Researcher: The target is an archaeal phosphotyrosine protein phosphatase I domain-containing protein.

Target sequence: MNFPYKSVLVVCSVNVARSCMAEGFLRDCFSKNNLKIDVKSGGIASNARDGCLISIDAQDVMKEIGIELSDTSESIDLKKEEHRKLIKEADLILTLTEKHKEDILKFEEINNKSVFTIKEFAGENGDIEDPSMKGIEGFRLIRDEIKDCLMKGLQNSLGII

Starting minibinder: PPLSRREVRRLAFKYQVAAMFVSDDDPDLVELRAAFRKFRESTDPAEKDRYLREYLAIALRIWRRVAAQ

Co-folded model of the target and the binder:
Amino acid sequence: MNFPYKSVLVVCSVNVARSCMAEGFLRDCFSKNNLKIDVKSGGIASNARDGCLISIDAQDVMKEIGIELSDTSESIDLKKEEHRKLIKEADLILTLTEKHKEDILKFEEINNKSVFTIKEFAGENGDIEDPSMKGIEGFRLIRDEIKDCLMKGLQNSLGII
Amino acid sequence: PPLSRREVRRLAFKYQVAAMFVSDDDPDLVELRAAFRKFRESTDPAEKDRYLREYLAIALRIWRRVAAQ
Repeated sequence: MNFPYKSVLVVCSVNVARSCMAEGFLRDCFSKNNLKIDVKSGGIASNARDGCLISIDAQDVMKEIGIELSDTSESIDLKKEEHRKLIKEADLILTLTEKHKEDILKFEEINNKSVFTIKEFAGENGDIEDPSMKGIEGFRLIRDEIKDCLMKGLQNSLGII
Repeated sequence: PPLSRREVRRLAFKYQVAAMFVSDDDPDLVELRAAFRKFRESTDPAEKDRYLREYLAIALRIWRRVAAQ
């Protein structure tokens, strides 16, 4: 296996939709391949807060592909000092957008870590759009885009896609 | 008829956006996080349902305060 990472942090704005879906997919994929790789997620926007419920639409669309996102999952604000260890402990950081990447790179805990957008990880460019105003169909499209990008990025590393 | 658990969950998600408009140490936000912690830690379905409804009630209280500003 050529995936050199043992800990992945997924970053979006407020950690209730896109990063939760990406985290769920990665955790499911690593588990099914018997890989002990830690996966976490967090929000980096000015309005991120700890302790918010994740989107029920995100839960629903992930369940459609056999992945359970827990009702007890809660948002994490990566800007808080108590959560900076999540950044420090991660070997790979994946962001949903270029702006998220720009913002996380300002943290001193980044140092020499690998930081990619999910699109870059797939060998592509651009952002994964916020599904929150697009209804359940929008959530399905964004779920599929995240899944396809992550599968591409993992295929070169794990040979499992 | 009383709201189903799923309806409560959807409303709680909708109104929790109010947390984004108050300070991190706001007493109501501290209370909101405590309700979520009780919801997460409870193993009894009736208790979990009760704490989720408490969470929604607090989220609505914050939202009404923010909306009045």

All structures and binding effects here are computed, not measured.

Does the R9N+Y55L mutant bind less well than the starting template?

Modeller: Yes, it is predicted to bind far less well. In the template, binder Arg9 on helix 1 lies against target Leu53, hydrogen-bonds to Gln59 and the Ile54 backbone, and pairs with Asp71. Binder Tyr55 on helix 3 meets target Leu53 and hydrogen-bonds to the Gly51 backbone. The mutant has no reliable docking position. Asparagine is short and uncharged, and leucine lacks a hydroxyl, so either swap could be responsible.

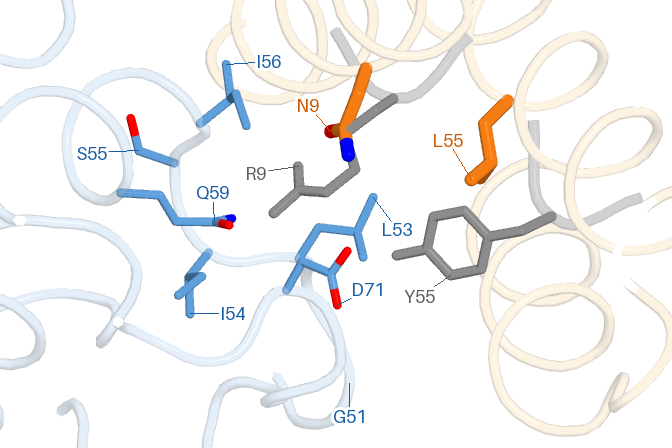
R9N+Y55L near target Gly51, Leu53, Ile54, Gln59 and Asp71, with old side chains gray, new ones orange and target residues blue. Each close-up shows one of several predicted models, with close polar atoms joined by dashes; the description keeps to bonds found in a majority of the models.

Researcher: Would you expect F36Y to improve, impair or maintain binding?

Modeller: It likely impairs it severely. Binder Phe36 on helix 2 nestles among target Gly51, Leu53, Thr72, Ser73 and Glu74. With tyrosine, no dependable complex emerges. The site may have no room or partner for an added hydroxyl.

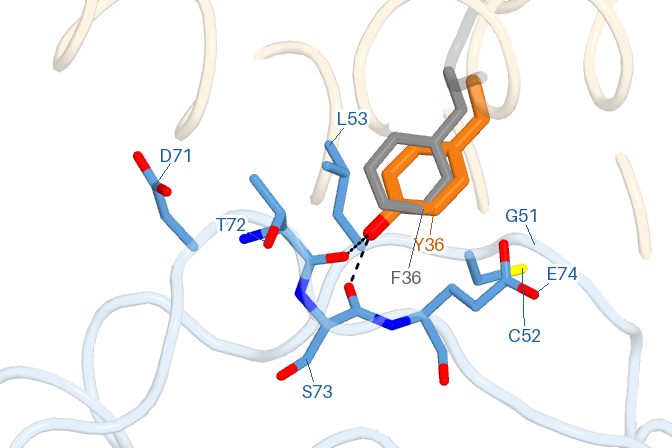
F36Y beside target Gly51, Leu53, Thr72, Ser73 and Glu74.

Researcher: Does F39K help, or is it a liability?

Modeller: It's a major predicted liability. Binder Phe39 on helix 2 rests against target Asp71 and Thr72. Lysine might seem a good match for the aspartate, but the mutant's placement becomes uncertain. The ring's broad nonpolar surface probably matters more than a possible charge pair.

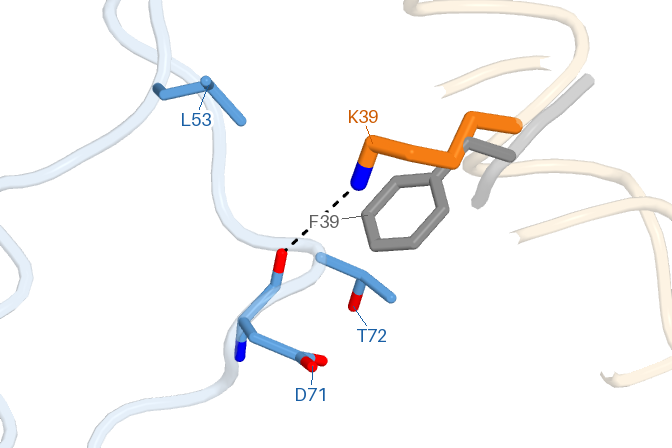
F39K with target Leu53, Asp71 and Thr72.

Researcher: What does K48R do for target engagement?

Modeller: Probably nothing. Binder Lys48 on helix 3 only grazes target Thr72, and arginine brushes Asp71 and Thr72. The charge is preserved and the contact stays marginal, so the template stands.

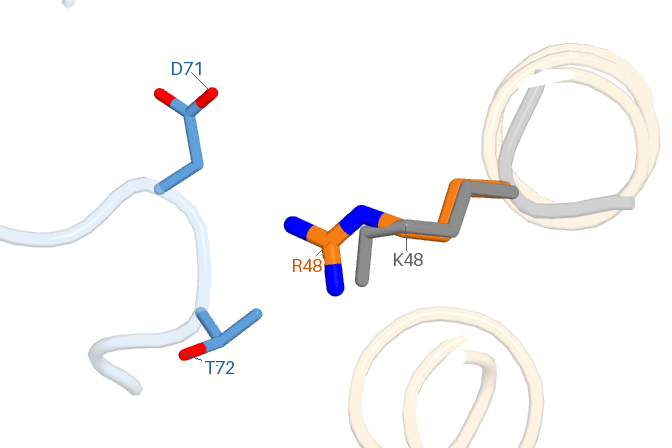
K48R near target Asp71 and Thr72.

Researcher: Does F13Y bind less well than the template?

Modeller: No, about as well in the prediction. At this helix 1 position, either ring covers target Val16, Leu53, Ile54 and Ser55. The hydroxyl seems tolerated but adds no hydrogen bond to the target, and the template keeps phenylalanine.

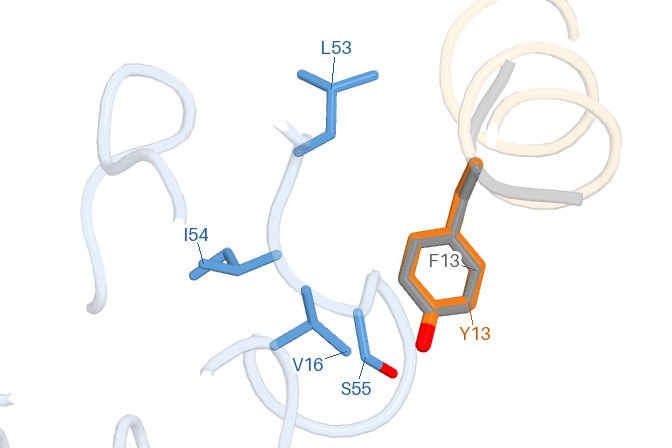
F13Y against target Val16, Leu53, Ile54 and Ser55.

Researcher: What is your estimate for R37K?

Modeller: It likely maintains binding. Neither arginine nor lysine at this helix 2 position has a lasting contact with the target, and both are positive. The swap isn't retained.

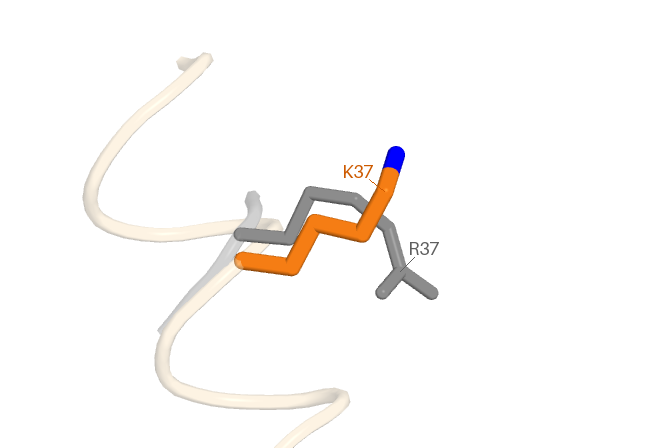
R37K, with no target residue close enough to draw.

Researcher: Is R10E an improvement or a liability?

Modeller: A predicted liability. Binder Arg10 on helix 1 forms a salt bridge with target Asp57, whereas glutamate holds no contact and the binder shifts. Binder Arg5 leaves target Asp71 and takes over Ile56 and Asp60 from binder Arg6, while binder Arg9 picks up target Asp57. That reshuffling apparently cannot offset placing an acid by an acidic helix.

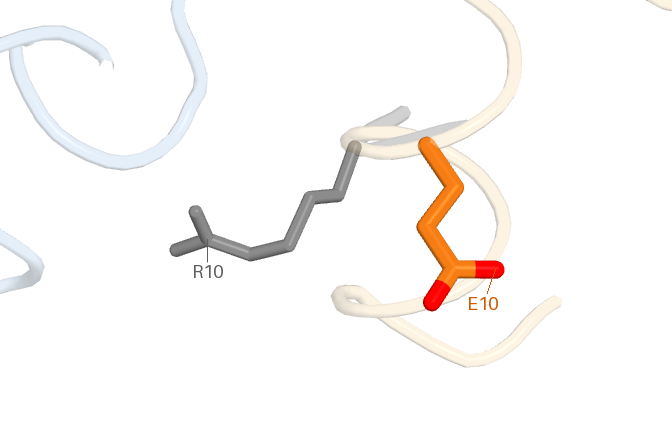
R10E, with the earlier binder overlaid on the mutant's pose and no target residue near enough to draw.

Researcher: What consequence do you predict for Q16R?

Modeller: Probably much weaker engagement. Binder Gln16 on helix 1 fits against target Cys52 and Leu53 and hydrogen-bonds to the Leu53 backbone. Arginine leaves the complex without a credible arrangement. A longer, charged side chain presumably cannot reproduce the amide's close fit.

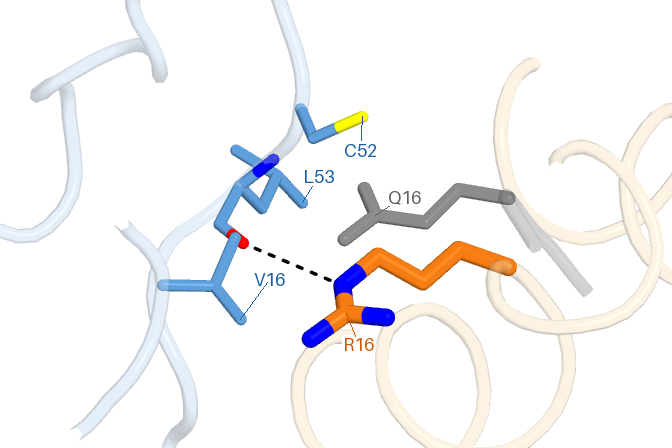
Q16R by target Val16, Cys52 and Leu53.

Researcher: Does F13Y+M20F bind less well than the template?

Modeller: No, it is predicted to bind better, and it becomes the template. Binder Met20 on helix 1 touches target Val14 and Asn47, with a backbone hydrogen bond to Arg49. Phenylalanine loses that bond but lies against all three and Cys52, while binder Leu29 also reaches target Arg49. Binder Tyr13 keeps target Val16, Ile54 and Ser55, though both it and binder Arg9 lose target Leu53. Since F13Y alone is neutral, the broader packing of binder Phe20 is the likelier cause, but M20F isn't tested alone.

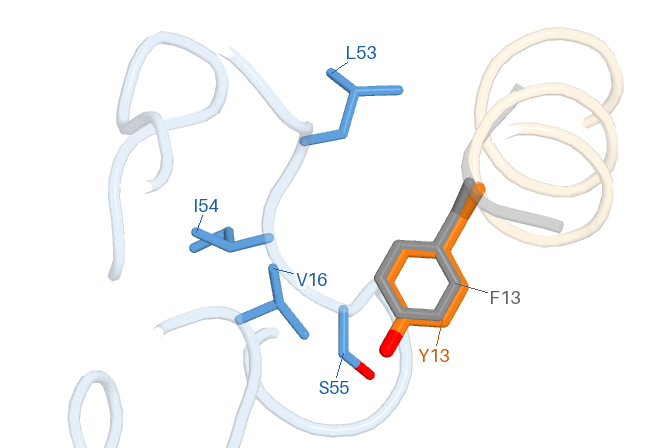
The F13Y swap with target Val16, Leu53, Ile54 and Ser55.

Researcher: Should A19I improve, impair or maintain binding?

Modeller: It likely impairs it. Binder Ala19 on helix 1 makes a backbone hydrogen bond to target Arg49. Isoleucine trades this for packing against Arg49 and Cys52, and binder Phe20 loses target Val14 and Cys52. Helix 2 gains contacts with target Asp50 and Gly51, but the branched side chain seems to crowd its aromatic neighbour out of a better fit.

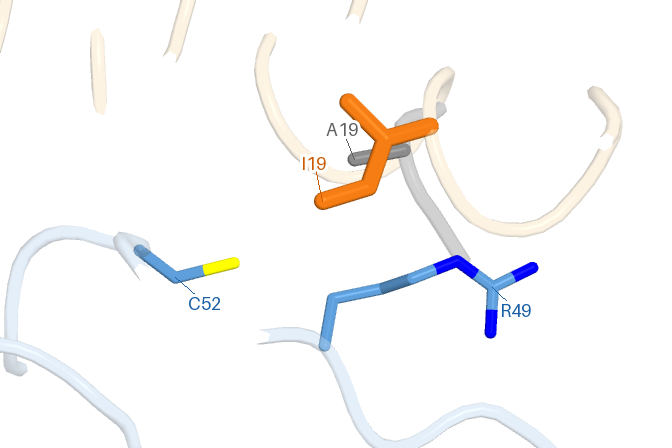
A19I next to target Arg49 and Cys52.

Researcher: On this template, does R10E help or hurt?

Modeller: It is predicted to hurt. Binder Arg10 now lies against target Ile56 and bridges both Asp57 and Asp60. Glutamate keeps none of this, and the binder moves, probably through charge repulsion. Binder Arg5 replaces Arg6 at target Asp60, binder Arg9 loses target Gln59, and binder Tyr13 loses target Val16.

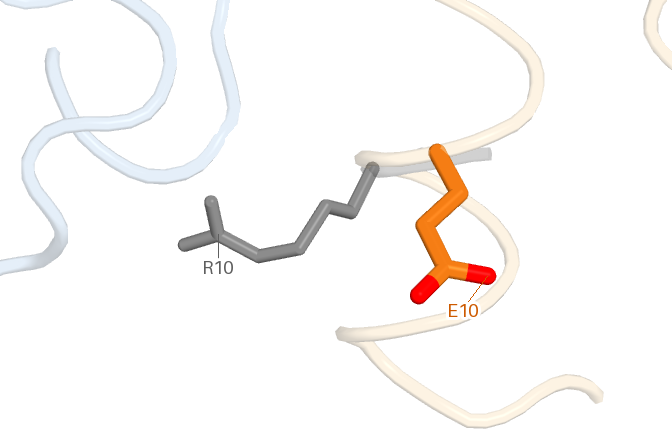
R10E, with the preceding binder superposed on the new pose and no target residue within drawing range.

Researcher: How would R33A affect engagement?

Modeller: It probably weakens it. Binder Arg33 on helix 2 leans on target Asp50, though it sits near the similarly charged Lys80. Alanine removes that possible repulsion but hardly reaches Asp50. Binder Asp24 also switches its salt bridge from target Lys80 to Arg49. The long side chain may help organize this edge of the interface.

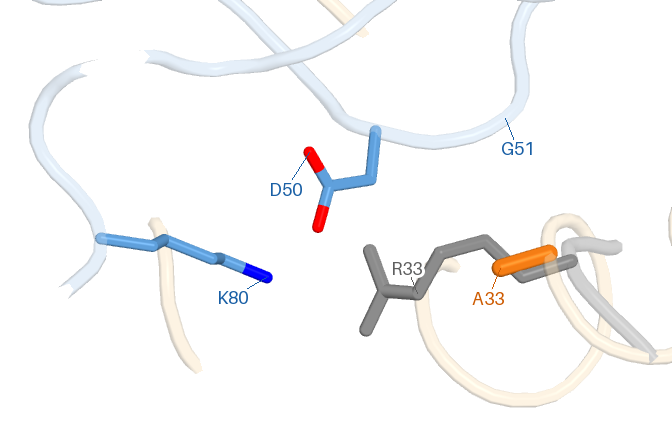
R33A with target Asp50, Gly51 and Lys80.

Researcher: Does F36M bind less well than the template?

Modeller: No, the prediction is better binding, and this is the new template. Binder Phe36 here contacts target Leu53, Thr72 and Glu74. Methionine keeps all three and adds Gly51, while binder Arg9 regains target Leu53. Given the tyrosine result, this site seems to prefer a flexible nonpolar chain that can mould itself between the target's loops.

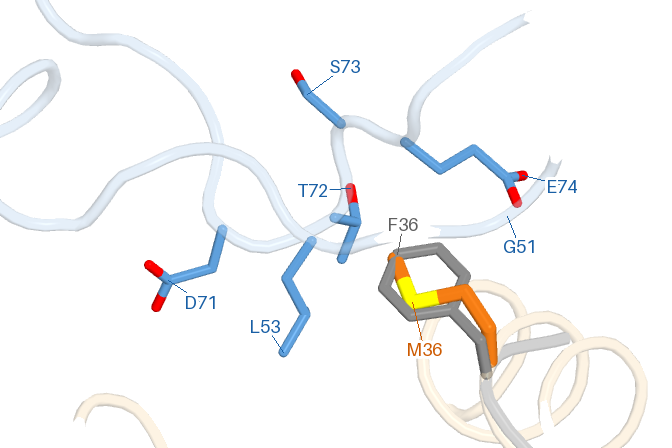
F36M among target Gly51, Leu53, Thr72 and Glu74.

Researcher: What do you estimate for D24E?

Modeller: It likely impairs binding. Binder Asp24, in the loop after helix 1, pairs with target Lys80 while lying near the acidic Asp77. Glutamate loses the salt bridge and remains near Asp77. One extra methylene apparently misplaces the charge, sacrificing the attraction while keeping the repulsion.

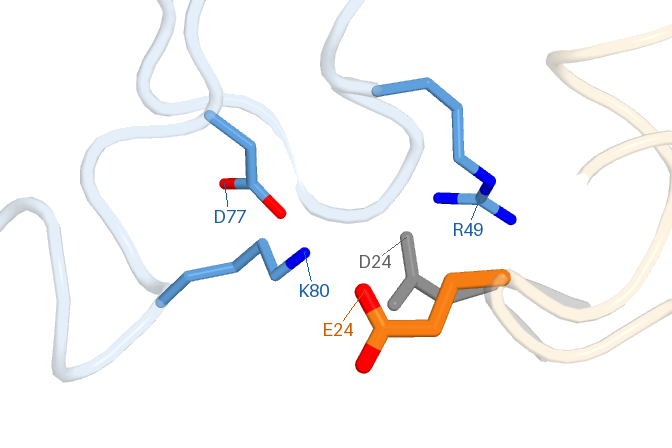
D24E near target Arg49, Asp77 and Lys80.

Researcher: With binder Met36 in place, is R10E a benefit or a liability?

Modeller: A large predicted liability. Binder Arg10's contacts with target Ile56 and Asp57 vanish, and the binder repositions. Binder Arg6 loses target Ile56 and Asp60, and binder Arg9 loses target Leu53. Binder Arg5 and Val8 move onto target Ile56, but the acidic helix still seems to reject a negative charge here.

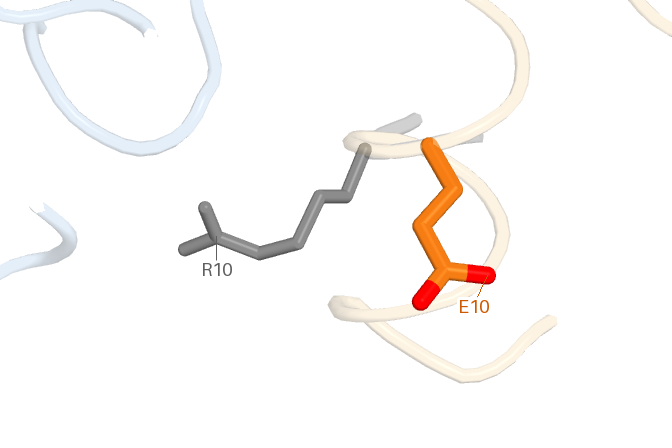
R10E, with the template laid over the mutant's pose and no target residue close enough to show.

Researcher: What do you predict for R40K?

Modeller: Probably no change in engagement. On helix 2, arginine and lysine both rest on target Thr72 and form a salt bridge with Glu74. Nearby, binder Leu52 replaces Arg9 against target Leu53. Either long, positive side chain seems adequate, and the template keeps arginine.

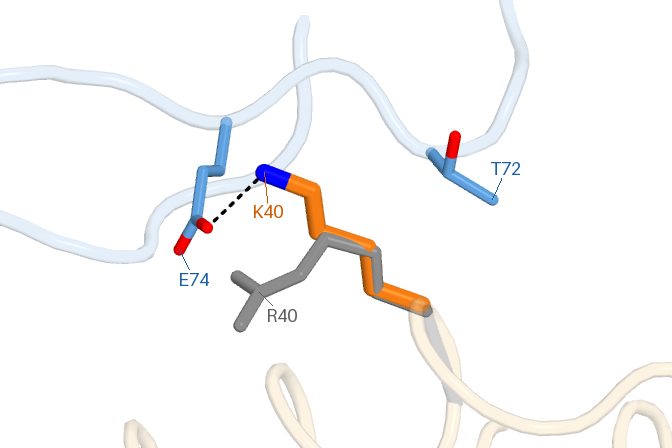
R40K beside target Thr72 and Glu74.

Researcher: Does R5F bind less well than the template?

Modeller: No, it is predicted to bind better, so it is carried forward. In the template, binder Arg5 near the start of helix 1 only skims target Asp71, and phenylalanine does the same. The one new contact is distant, between binder Asp24 and target Arg49. The contacts don't explain this gain.

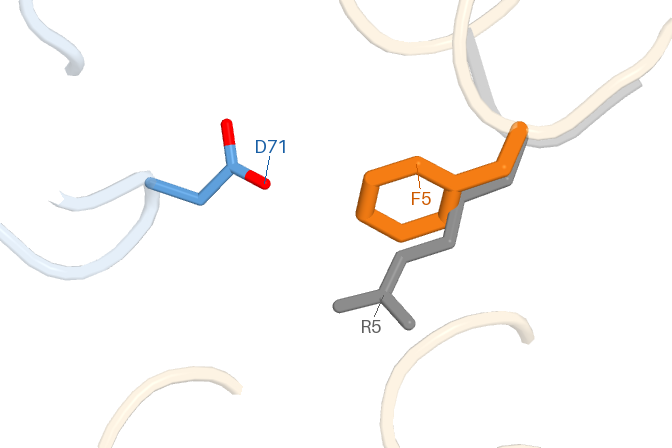
R5F near target Asp71.

Researcher: Would R37K+L56A improve, impair or maintain binding?

Modeller: It likely maintains it. Binder positions 37 on helix 2 and 56 on helix 3 have no persistent target contact before or after. Binder Phe39 gains target Leu53 without a clear benefit, and neither swap is kept.

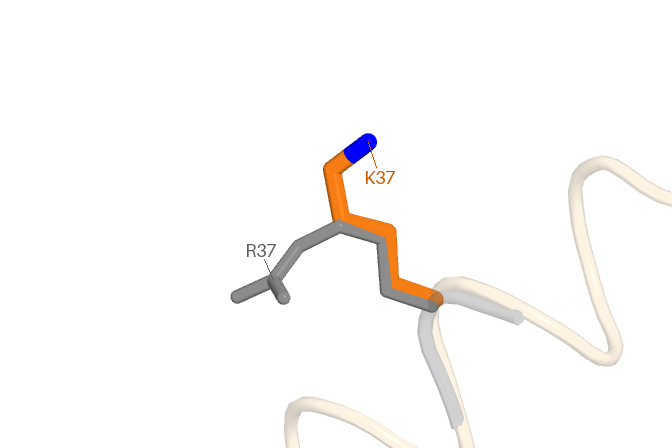
The R37K swap, with no target residue near enough to appear.

Researcher: Which design comes out best overall?

Modeller: The one carrying R5F+F13Y+M20F+F36M. It is predicted to bind far better than the starting design, with a confidently modelled interface.

Final sequence: PPLSFREVRRLAYKYQVAAFFVSDDDPDLVELRAAMRKFRESTDPAEKDRYLREYLAIALRIWRRVAAQ

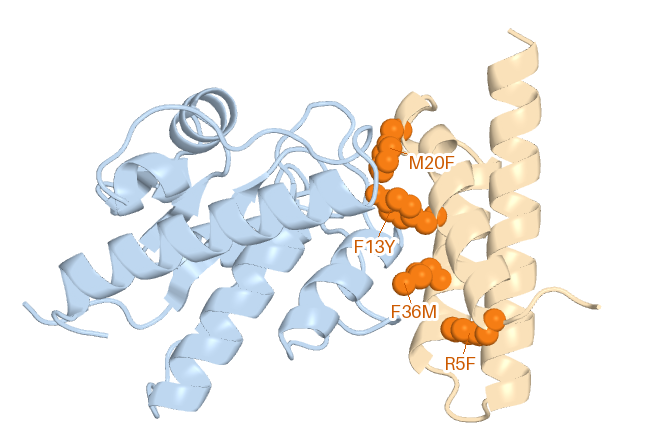
The final complex, with the target pale blue, the binder pale orange and side chains that differ from the start as orange spheres.

Researcher: What does this target want from a binder?

Modeller: The predictions favor positive charge facing its acidic residues. Binder Arg6 and Arg10 serve the target helix bearing Ile56, Asp57 and Asp60. Binder Arg9 links target Ile54, Gln59 and Asp71, and either arginine or lysine at binder position 40 meets target Glu74.

Along the target loop from Asn47 to Ser55, they favor closely fitted side chains on the binder: phenylalanine or tyrosine at 13, glutamine at 16, a small alanine at 19 and probably phenylalanine at 20. Binder Tyr55 also contacts this loop, though its contribution isn't isolated. Toward target Thr72, they favor methionine at binder position 36 and phenylalanine at 39. At the edge near target Lys80, binder Asp24 and Arg33 are worth keeping. Phenylalanine is favored at binder position 5 for unclear reasons, while the swaps at 37, 48 and 56 make little difference.

On the binder, the predictions argue against an acid at 10, arginine at 16, isoleucine at 19, a longer acid at 24, alanine at 33, tyrosine at 36, lysine at 39, and the R9N+Y55L pair.